Substitutions in a minibinder against a Halobacteriales thioesterase superfamily protein

Target, a thioesterase superfamily protein from Halobacteriales: MTGPSKTSSERVLAETGLLSWLGITIVEESEGNAVLRLPHRKELTNPNGDTLHGGVLATLLDNAAGTALRTVLKDPETALYATTEMNLSYLRPATGDLRAEARVRRHGRSLAVIEVDIVSERTPGEWTTVVVGRASYYVDEGE

Starting binder: GILTEDETIDAMDAAIEAFLKYIRENYGGKYSKAEIFNKEVAFTSDLNAAVSKYIEDNGSITLADVQDLAEDVKASVLAQ

In silico complex, binder last:
Amino acid sequence: MTGPSKTSSERVLAETGLLSWLGITIVEESEGNAVLRLPHRKELTNPNGDTLHGGVLATLLDNAAGTALRTVLKDPETALYATTEMNLSYLRPATGDLRAEARVRRHGRSLAVIEVDIVSERTPGEWTTVVVGRASYYVDEGE
Amino acid sequence: GILTEDETIDAMDAAIEAFLKYIRENYGGKYSKAEIFNKEVAFTSDLNAAVSKYIEDNGSITLADVQDLAEDVKASVLAQ
């Protein structure tokens, strides 16, 4: 088969029911970087408002970090890895579509650290940072 | 001396590698692959927490501090 194939991260998003339901998509994947989107929907907001639930932002952060991590793994299809720490600071209410911008800070033999910013669209074309955070992974690539 | 953030991450990576070597040398025939992976994840998670707490409490960290924390975490993880 010589047709186009999905990346490892595209498969994770498509095949994980929670992530597919949230509507998370990859905007950009490159060496050490990832940008993901999550469209604002009423189902994802706090009661009596249009602010997205903090857990939705945390899920987006974790998946953006994982996507960035996979871009620097030798074989992301076979590597074993697990999130070992995730830290978030919620800076402002997120009231519009989300973008998560992830970058690998450091990738050793077993420990990877990824930094993530999440921005939300306040008005068309105007994005503000709503979360800053970081995720760490234990990584086993079988070497 | 006092480690930079990147040097701290490198020190933690080295401690995780040392734990993996220790497990392989002393428990390689006793643990399944899944058990080894779970021990490595637990060690890494606990080391992350210990280092973060230490820096919060003390404002900085040295290589010796990371190594001392790693020994405490190793003892805790293997006590399970």

All structures and binding outcomes described here were predicted by computation, and none was measured.

1. E to R at position 40, in the binder's second helix, decreased predicted affinity relative to the starting binder, which served as the template until a design improved on it. Arginine kept the packing on target Y138 and added a salt bridge to target D140. However, binder F37 lost contact with target Y81, A82 and D140, which may have outweighed the new charge pair.

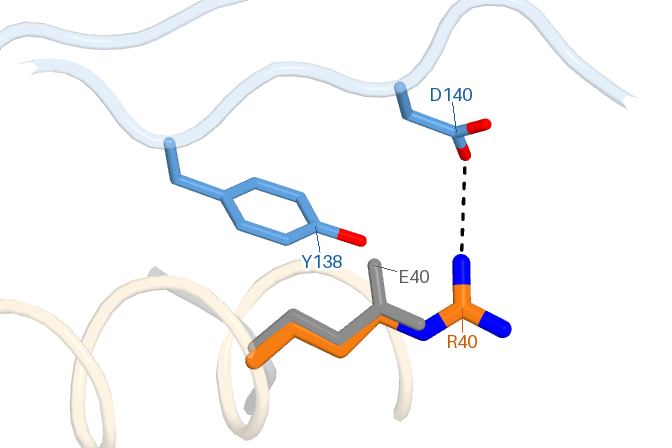
E to R at position 40 near target Y138 and D140, with the old side chain gray, the new one orange and target residues blue. Only one of the repeated predictions is pictured each time, with dashes for its possible hydrogen bonds; some don't hold up in repeat predictions, and the text doesn't count them.

2. F to L at position 37, also in the second helix, was expected to reduce affinity greatly. The phenylalanine ring had lain against target L80, Y81, A82, Y138 and D140, whereas leucine only grazed Y138. The smaller side chain apparently could not cover this broad patch.

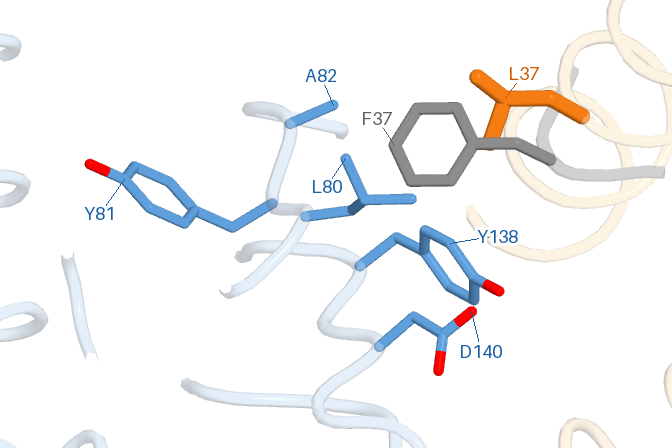
F to L at position 37, with target L80, Y81, A82, Y138 and D140.

3. F to W at position 37 left predicted affinity essentially unchanged, and the template kept phenylalanine. Tryptophan still reached target L80, Y81 and Y138, suggesting that another large aromatic ring could do much the same job.

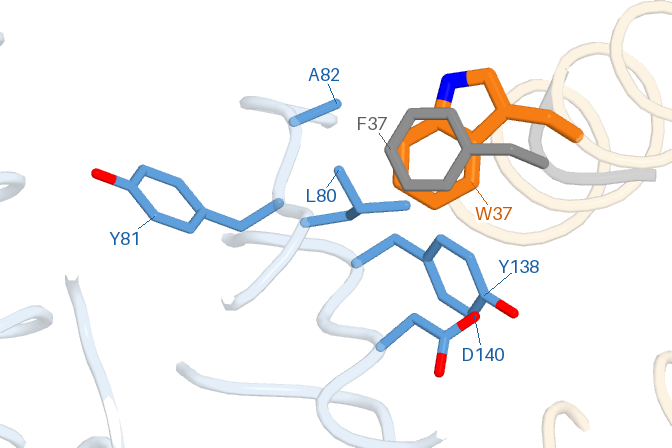
F to W at position 37, with target L80, Y81, A82, Y138 and D140.

4. With N to H at position 48, in the second helix, predicted affinity fell. Histidine made hydrogen bonds to target E85 and S136 but gave up asparagine's bond to target T84. That loss may have mattered, although binder F37 also parted from target D140.

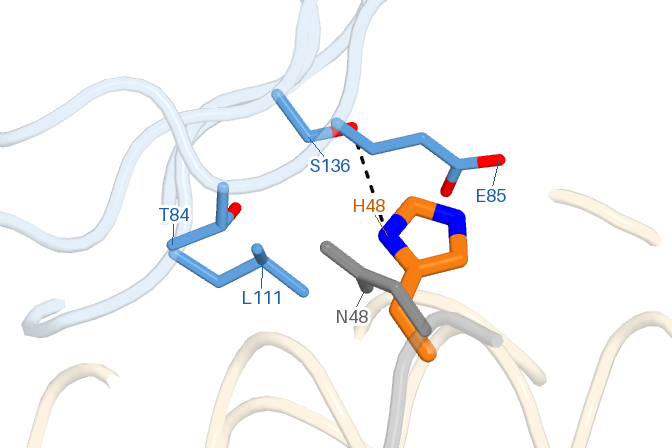
N to H at position 48, with target T84, E85, L111 and S136.

5. F to I at position 37 sharply decreased predicted affinity. Of the target residues under the ring, isoleucine touched only L80. Binder L20 and R24 gained contacts with target Y138 and D140, respectively, but these evidently did not compensate.

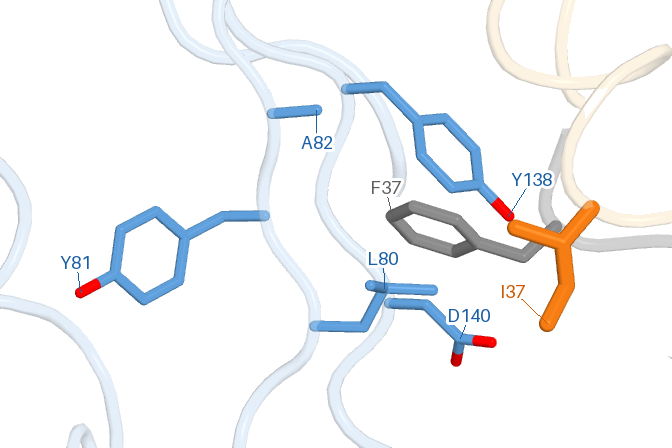
F to I at position 37, with target L80, Y81, A82, Y138 and D140.

6. M to I at position 12, in the first helix, made no appreciable difference to predicted affinity and was not carried forward. Both side chains rested on target L111, so this hydrophobic contact seemed to accept either shape.

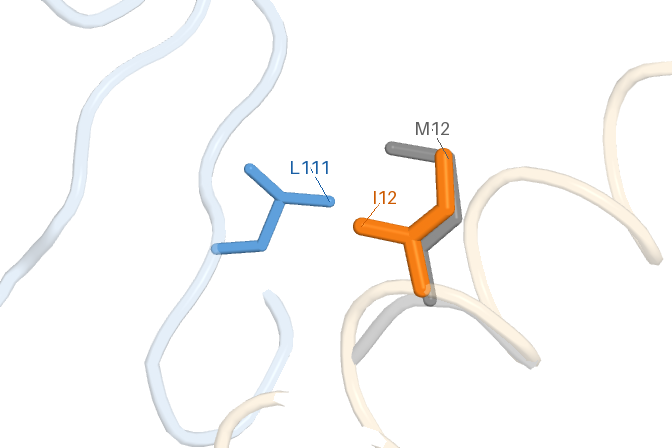
M to I at position 12, beside target L111.

7. F to V at position 37 caused a large drop in predicted affinity. Like isoleucine, valine retained only the contact with target L80. The series suggested that hydrophobicity alone was insufficient here, and that the patch called for the breadth of an aromatic ring.

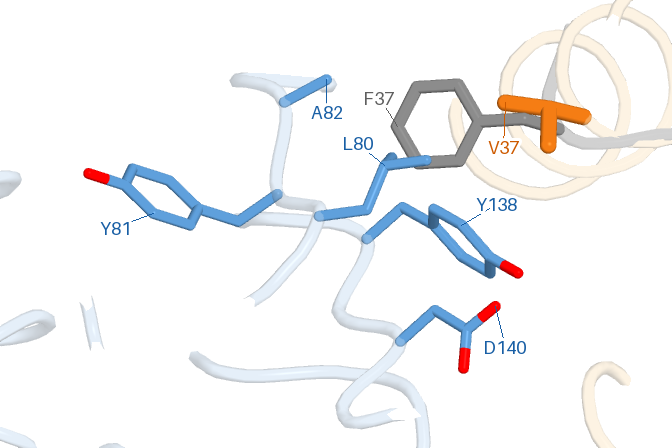
F to V at position 37, with target L80, Y81, A82, Y138 and D140.

8. I to T at position 9, in the first helix, was expected to weaken binding severely. Isoleucine had packed against target R106 and V113. The new design could not be placed reliably on the target, so its contacts were unknown, but a smaller, polar side chain plausibly suited that spot poorly.

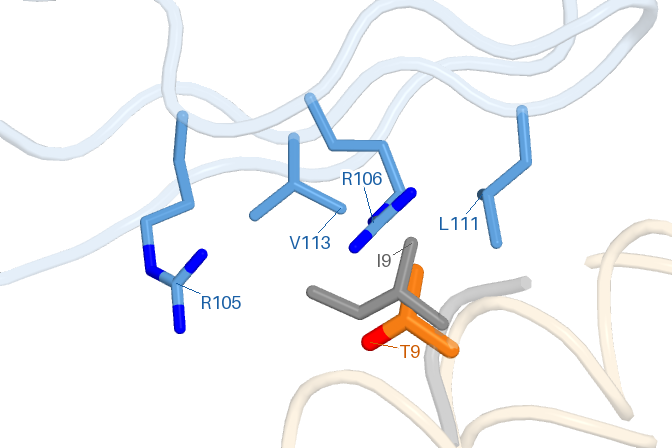
I to T at position 9, with target R105, R106, L111 and V113.

9. I to M at position 16, further along the first helix, lowered predicted affinity. Methionine met the same target residues, S110, L111 and Y138, but binder D6, M12 and T44 lost their packing on target R106, L111 and Y138, respectively. The more rigid, branched isoleucine may have seated the surrounding interface better.

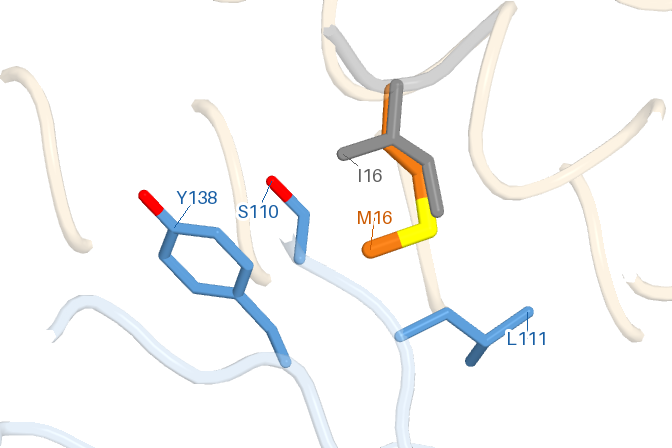
I to M at position 16, with target S110, L111 and Y138.

10. After V to I at position 41, in the second helix, predicted affinity decreased. Valine had touched both target A82 and Y138, while isoleucine kept only A82, and binder F37 lost contact with target D140. The extra carbon may have disturbed a close fit.

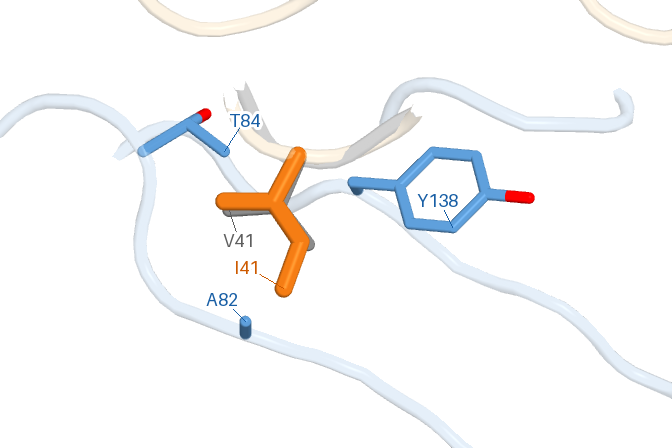
V to I at position 41, with target A82, T84 and Y138.

11. T to V at position 44, in the second helix, was expected to reduce affinity substantially. Valine has a methyl in place of threonine's hydroxyl, and it packed against the same target residues, T84 and Y138. Binder F37 lost contact with target A82 while other contacts appeared, leaving the size of the decrease unexplained.

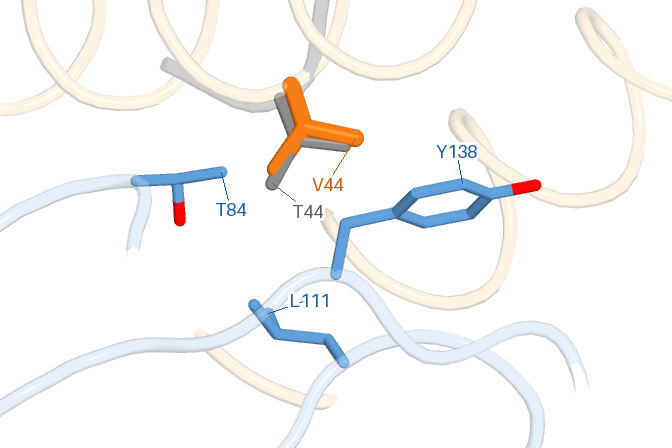
T to V at position 44, with target T84, L111 and Y138.

12. D to S at position 10, in the first helix, reduced predicted affinity. A salt bridge to target R106 became a hydrogen bond, and binder D6 also lost its salt bridge and packing with that arginine. The neighboring aspartates probably worked together to hold its positive charge.

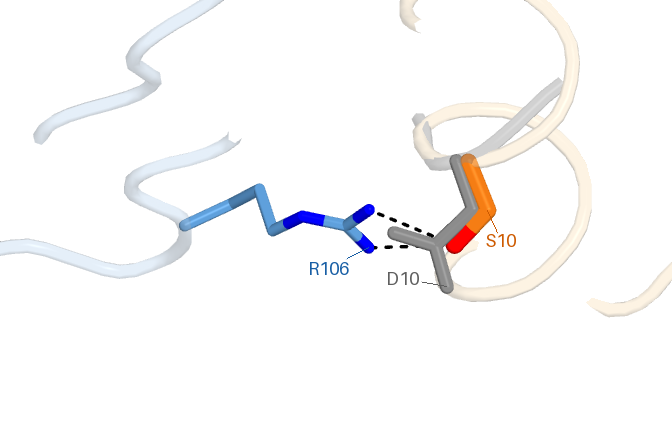
D to S at position 10, beside target R106.

13. With E to F at position 40, predicted affinity fell steeply. Glutamate had lain against target Y138, and no dependable model of the complex emerged with phenylalanine. A bulky ring may not have fitted there, but no contacts were available to confirm this.

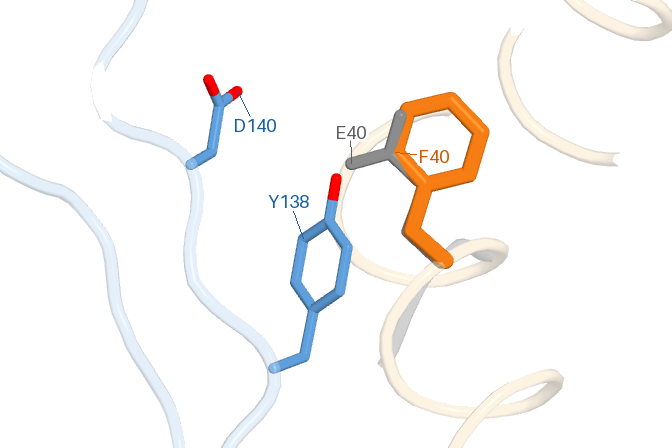
E to F at position 40, with target Y138 and D140.

14. D to W at position 13, in the first helix, greatly decreased predicted affinity. Aspartate had touched target G108 and L111 and hydrogen-bonded to the backbone of target R109, S110 and L111. How the new design would sit was uncertain, but tryptophan probably could not replace a small carboxylate tucked against a loop.

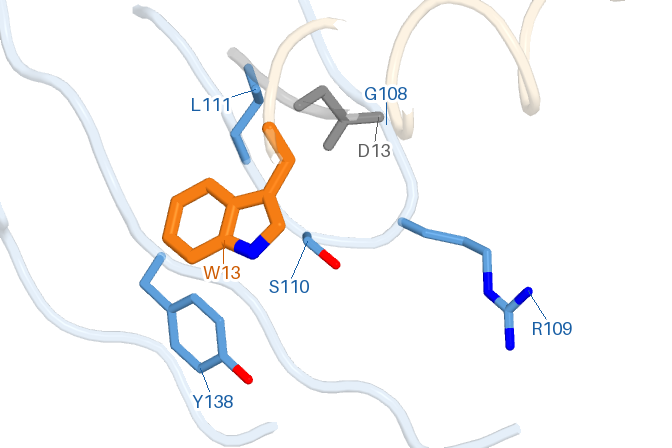
D to W at position 13, with target G108, R109, S110, L111 and Y138.

15. N to Q at position 48 was expected to enhance affinity, and this design became the template. Glutamine, one carbon longer, kept the hydrogen bond to target T84 and added bonds to target E85 and S136. Histidine had reached E85 and S136 without T84, so engaging them all seemed to be the advantage. Binder R24 also formed a salt bridge with target D140, though this had appeared in designs of lower predicted affinity too.

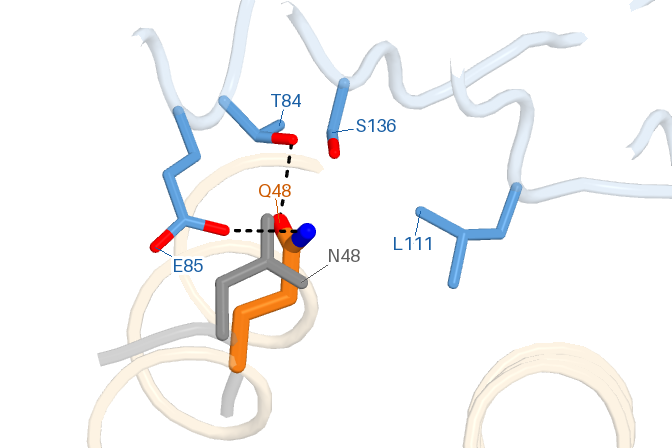
N to Q at position 48, with target T84, E85, L111 and S136.

16. Y to N at position 27, in the first helix, left predicted affinity about level with the Q48 template and was not kept. Neither residue made a lasting contact with the target. A new hydrogen bond from binder R24 to target Y138 brought no evident benefit.

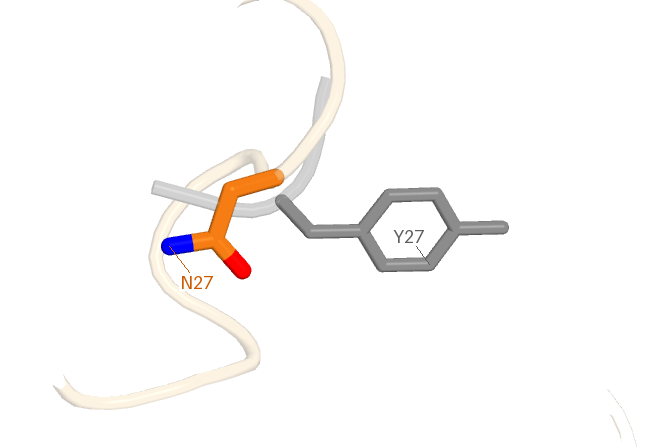
Y to N at position 27, with no target residue near enough to be drawn.

17. L to K at position 20, in the first helix, increased predicted affinity over the Q48 template and was retained. Leucine had packed against target Y138 in that template, whereas lysine formed a salt bridge with target D140, joining binder R24. Binder S45 also regained a hydrogen bond to the backbone of target T84. With other binder residues already covering Y138, a charge pair was probably the better use of this position.

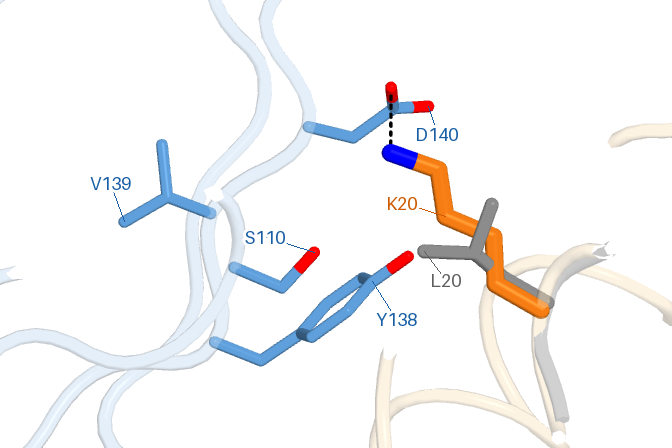
L to K at position 20, with target S110, Y138, V139 and D140.

The best design combined N to Q at position 48 with L to K at position 20. Its interface was modelled with confidence, and its predicted affinity was far higher than that of the starting binder.

Final binder: GILTEDETIDAMDAAIEAFKKYIRENYGGKYSKAEIFNKEVAFTSDLQAAVSKYIEDNGSITLADVQDLAEDVKASVLAQ

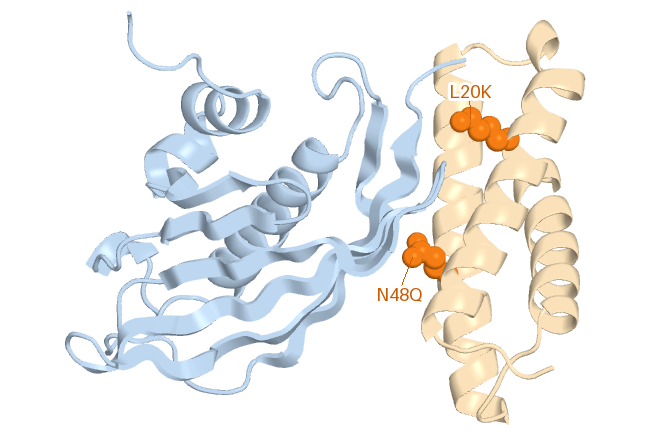
The final complex, with the target pale blue, the binder pale orange and the substituted side chains K20 and Q48 as orange spheres.

On the binder's first helix, the predictions favored charges that complemented the target. Acidic E5, D6 and D10 faced the target's basic cluster of R105, R106 and R134, and binder E17 paired with target R109, although only D10 among these was tested. Binder K20 and R24 supplied positive charge at target D140, and a small carboxylate at position 13 held the backbone of target R109 to L111. Between these, isoleucine was preferred at positions 9 and 16, while position 12 took methionine or isoleucine.

On the second helix, the predictions favored a large aromatic residue at position 37, the original E40, V41 and T44 around target Y138, and a glutamine at position 48 to link target T84, E85 and S136. They weighed most heavily against aliphatic residues at position 37, bulky rings at 13 or 40, threonine at 9 and valine at 44. They also argued against adding a salt bridge or hydrogen bond that disturbed the packing of binder F37, as arginine at 40 and histidine at 48 did.